User: The target is a bacterial methyltransferase type 11 domain-containing protein.

Target sequence: MRLKAKFHKNPKAFKDNFTTQSKAYAAYRPLYPETLFRYLAAECREHKLAWDAGTGNGQSAQKLALYFDQVYATDASSTQILNAFPLENISYAVANEQAPALKRRSVNLITVAQALHWFDTEVFYAEAERVLKRYGVLACWSYKLFRINPDVDREIDCLYKDILGNYWDPERRLVDTGYRTLSFPFREFRAPKIELMSTWDFENMLGFLSSWSAVANYKKRKGSDPIAVILDRLKAVWGEPVEKKNVKWPLSIRVGRIR

Starting minibinder: MLELEREVDGYDVDVELEEDDDEIVVVAKLERDGEWIVIRFQARIKGDEVIFSVPFVAYNNPKFREEEEFDKALDILADVLIELIEKRLRQ

Expert: All structures and binding effects here are computational predictions, with no experimental measurements behind them.

User: Binder E16 and D20 form salt bridges with target K103 and R104, respectively. What do E16R and D20E do?

Expert: Predicted affinity decreases sharply, and no reliable pose emerges. Arginine may repel target K103, while the longer glutamate could fit its partner differently. The starting binder remains the template.

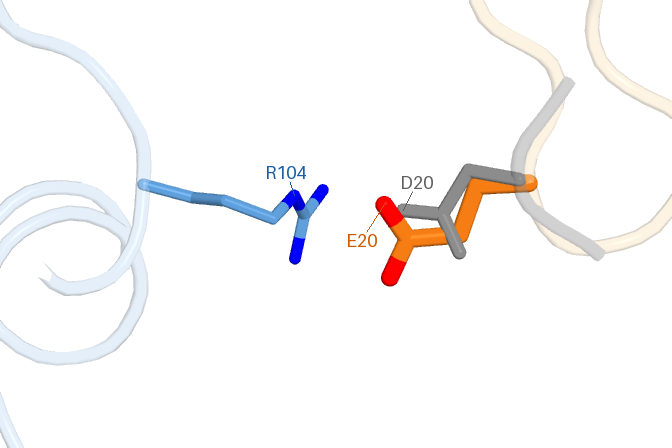
D20E overlaid on the template pose near target R104, with the old side chain gray, the new one orange and target residues blue. The close-ups each come from a single predicted structure, whose polar contacts are dashed; only those that persist from model to model count as bonds in the text.

User: What about D20E with R65E? Binder R65 pairs with target D16.

Expert: This design scores far below the template and cannot be placed with confidence. Putting an acid opposite target D16 is a plausible cause.

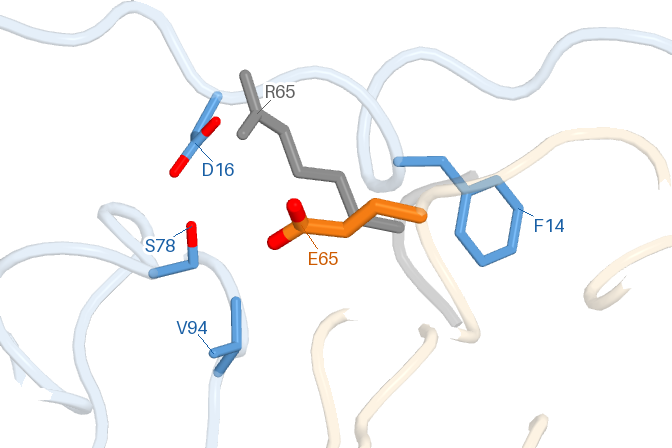
R65E overlaid on the template pose near target F14, D16, S78 and V94.

User: And E16R alone, replacing the partner of target K103?

Expert: It is predicted to destabilize the complex greatly, leaving the pose uncertain. This charge reversal is damaging even without D20E, probably because attraction becomes repulsion.

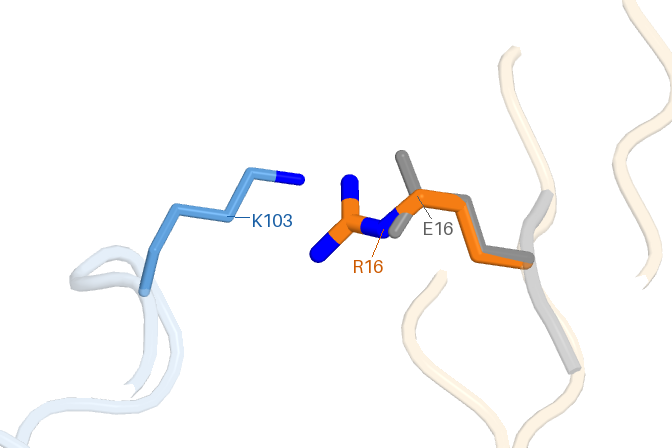
E16R overlaid on the template pose beside target K103.

User: Binder E18 grazes target R104, and binder F56 rests on target Q98 and P100. How does E18F with F56E fare?

Expert: The pair is expected to reduce affinity severely, with no dependable pose. Replacing aromatic packing with a charge may be costly, but neither mutation is isolated.

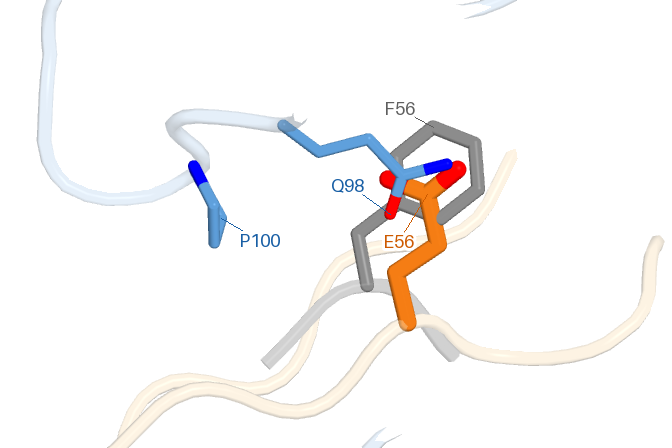
F56E overlaid on the template pose near target Q98 and P100.

User: What if only R65E is made, at the salt bridge to target D16?

Expert: Predicted affinity decreases steeply, and the binder's placement is unresolved. The starting arrangement seems to depend on this charge pair too.

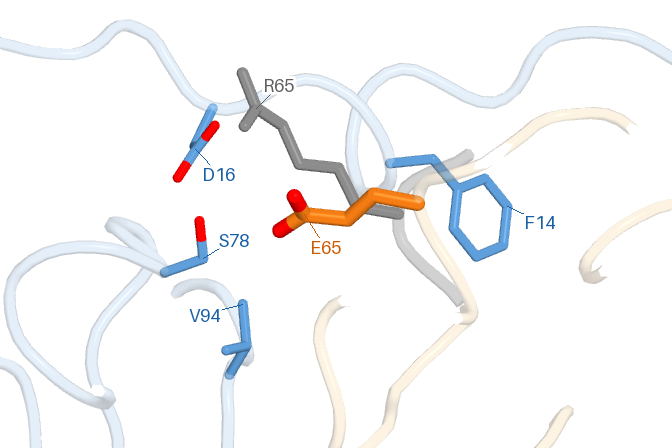
R65E superimposed on the template pose beside target F14, D16, S78 and V94.

User: Suppose E16R, opposite target K103, comes with K29L. Binder K29, on strand 3, has no lasting target contact.

Expert: The design scores above the template and replaces it. The binder shifts: its R16 now pairs with target E43 and lies against target F189, despite nearby target R257, while its L29 packs against target R190 and P192. Binder V38 leaves target P100 and A101. Since E16R alone scores poorly, K29L makes the difference here, perhaps by favoring a pose that gives the arginine an acidic partner.

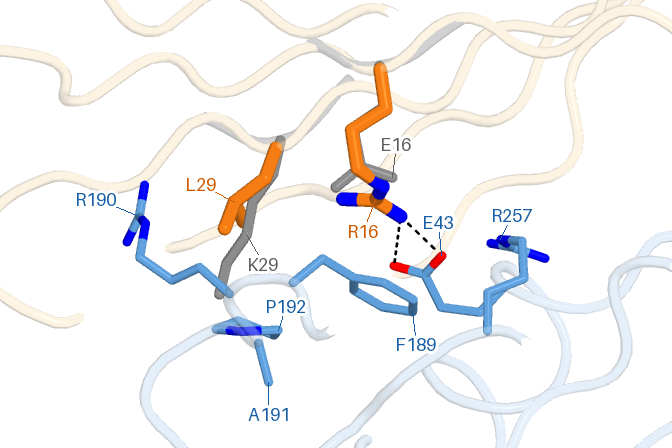
E16R and K29L near target E43, F189, R190, P192 and R257, with the old binder overlaid on the new pose.

User: On strand 5, binder V50 touches target L3 and makes backbone hydrogen bonds to target K4 and K6. Binder F56 now meets target R38, A41, A42 and H47. What about V50Y with F56D?

Expert: They are predicted to destabilize the complex strongly, and no clear pose results. Tyrosine might crowd the paired strands, or aspartate might poorly replace the ring against the target's alanines.

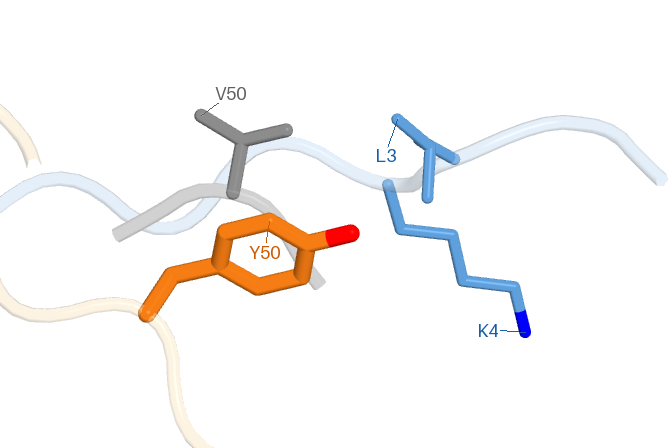
V50Y overlaid on the template pose near target L3 and K4.

User: And V50A, beside target L3, with E67P? Binder E67, in helix 1, only brushes target K9.

Expert: Predicted affinity is about unchanged, so the template stays. Binder A50 keeps the backbone bond to target K4 but loses those other contacts, and binder P67 has no persistent partner. Valine's packing appears dispensable.

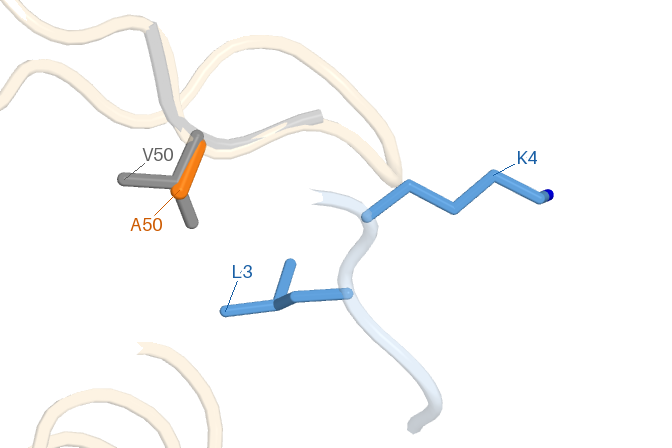
V50A beside target L3 and K4.

User: Binder P55 has no regular target contact, and binder R65 now just skims target F14, D16 and F18. What happens with P55E and R65E?

Expert: Predicted affinity increases, and both mutations enter the template. Binder E55 hardly reaches target A13, and binder E65 sits near the like-charged target D16, so their own contacts explain little. However, binder F52 and V54 gain backbone hydrogen bonds to target H8. Removing proline may let strand 5 pair further along the target, though the mutations are not separated on this template. R65E also no longer costs a salt bridge.

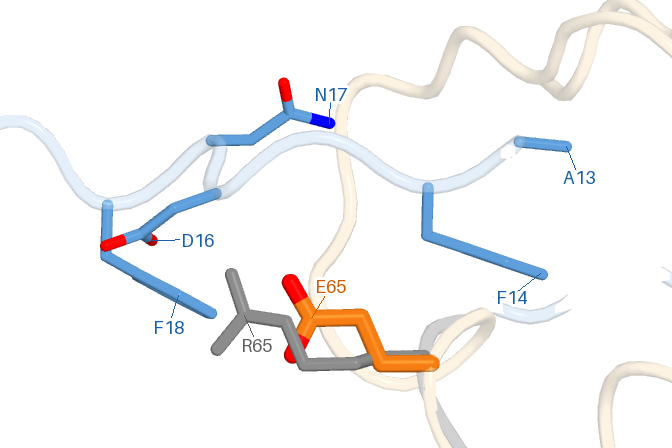
R65E near target A13, F14, D16, N17 and F18.

User: How does V50A do by itself, shortening the side chain that touches target L3?

Expert: It scores level with the template and is not kept. Both backbone bonds, to target K4 and K6, survive, suggesting that this position contributes mainly through its backbone.

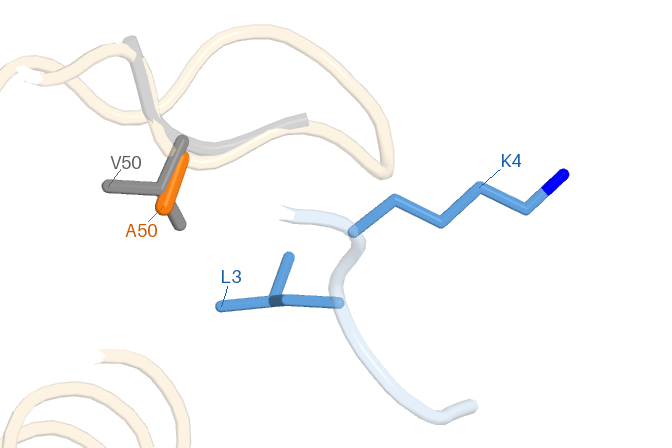
V50A with target L3 and K4.

User: Binder Y59, on strand 5, lies against target F14. What does Y59P do?

Expert: It is expected to enhance affinity and is carried forward. Binder P59 packs against target R38. Elsewhere, binder D21 gains a salt bridge to target R134 and binder V38 meets target P192, while binder D14 loses its bridge to target R190. Proline may restrain the backbone in a shape that suits this surface.

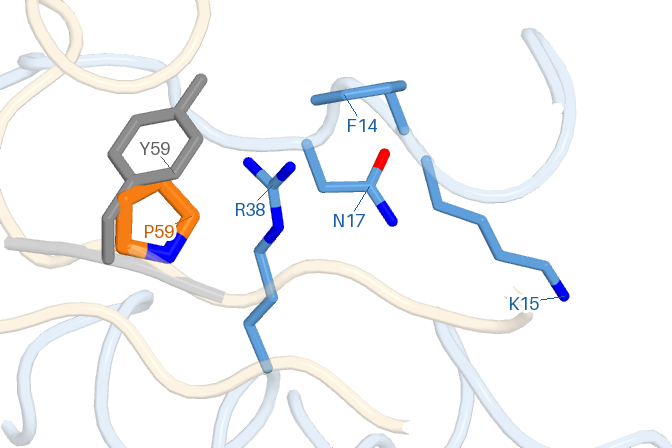
Y59P near target F14, K15, N17 and R38.

User: What about S53N with F56E? Binder S53 lightly touches target H8, while binder F56 contacts target K15, A41, A42 and H47.

Expert: The design scores far below the template, without a trustworthy pose. Again an acid replaces the ring, pointing to lost nonpolar packing, although S53N could contribute.

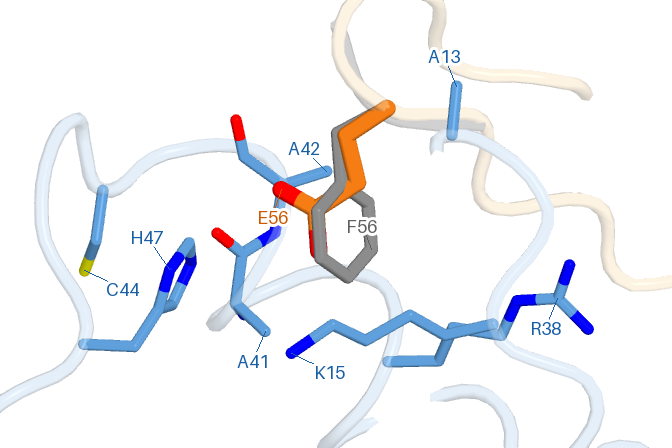
F56E overlaid on the template pose near target K15, A41, A42 and H47.

User: Binder V25, on strand 3, rests against target R45, and binder P62, in a loop, against target F18. How do V25E and P62A compare with the template?

Expert: Predicted affinity decreases greatly. Binder E25 forms salt bridges with target R45 and R257, but the pose shifts, binder A62 holds no contact, and binder W36 leaves target T35. The new charge pairs apparently cannot offset the rearrangement, which either mutation might cause.

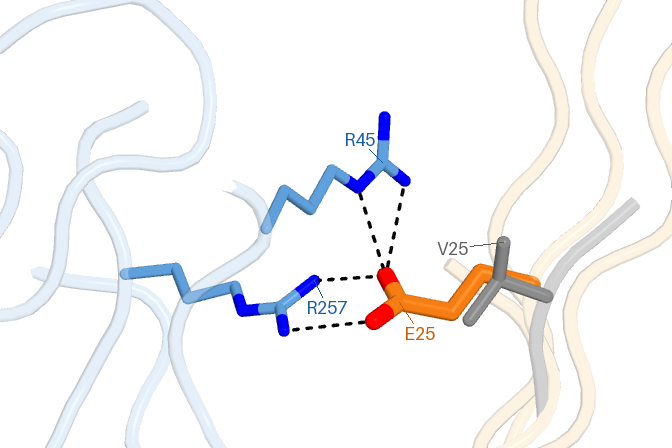
V25E near target R45 and R257, with the old binder overlaid on the new pose.

User: Binder R16 pairs with target E43, and binder F56 still sits against target K15, A41, A42 and H47. What follows from R16E with F56H?

Expert: They are expected to reduce affinity substantially. Binder E16 pairs with target R257 but faces the negative target E43, and binder H56 retains only target A42. Repulsion and the smaller, more polar ring may both matter.

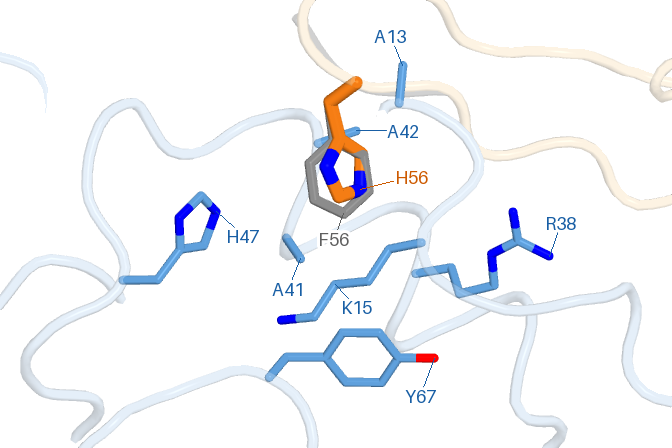
F56H near target K15, R38, A41, A42 and H47.

User: Binder E18, on strand 2, pairs with target R257 but lies near target E43. What about E18F together with V50A, next to target L3?

Expert: The combination is predicted to stabilize the complex and becomes the template. Binder F18 packs against target Y135 and R257, binder A50 keeps both backbone bonds, and binder R40 gains a hydrogen bond to the backbone of target A41. Because V50A alone is neutral on an earlier template, E18F is the likelier cause, perhaps by replacing repulsion with aromatic packing. Its earlier poor result involves F56E and a template in another pose.

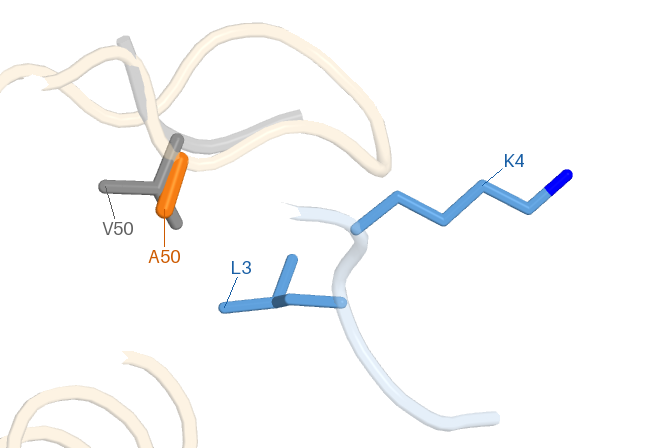
V50A next to target L3 and K4.

User: Which design is best overall?

Expert: The one carrying E16R, E18F, K29L, V50A, P55E, Y59P and R65E. It scores far above the start, with a confidently predicted interface.

Its sequence: MLELEREVDGYDVDVRLFEDDDEIVVVALLERDGEWIVIRFQARIKGDEAIFSVEFVAPNNPKFEEEEEFDKALDILADVLIELIEKRLRQ

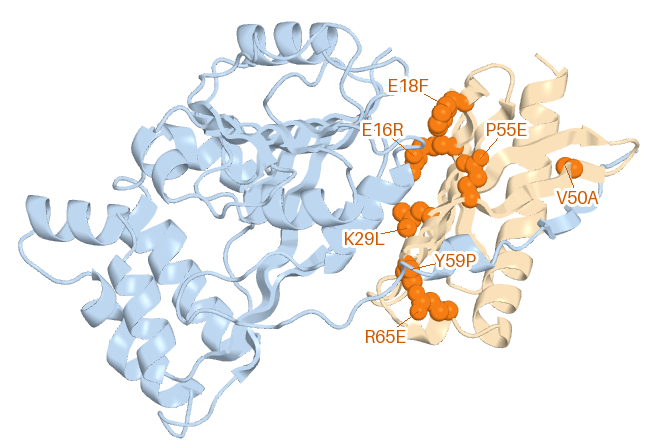
The whole final complex, with the target pale blue, the binder pale orange and side chains that differ from the start as orange spheres.

User: What does this target want from a binder?

Expert: The predictions favor a binder strand whose backbone pairs with target K4, K6 and H8, while hydrophobic binder residues F41, F52, L74, A78 and L81 surround target F7. Along that strand, they favor valine or alanine at 50, phenylalanine at 56 against target A41, A42 and H47, and proline at 59 against target R38. Glutamates at binder 55 and 65 are favored as a pair, and in the final model they bridge to target R45 and R38, respectively.

On the binder's other strands, they favor arginine at 16 facing target E43 together with leucine at 29 on target P192, and probably an aromatic ring at 18 against target Y135 and R257.

They argue against acids or histidine at binder 56, tyrosine at 50, and V25E with P62A, although all that evidence comes from paired mutations. Charge preferences appear to depend on the pose: E16R and R65E each sharply lower predicted affinity in the starting binder, yet both belong to the best design.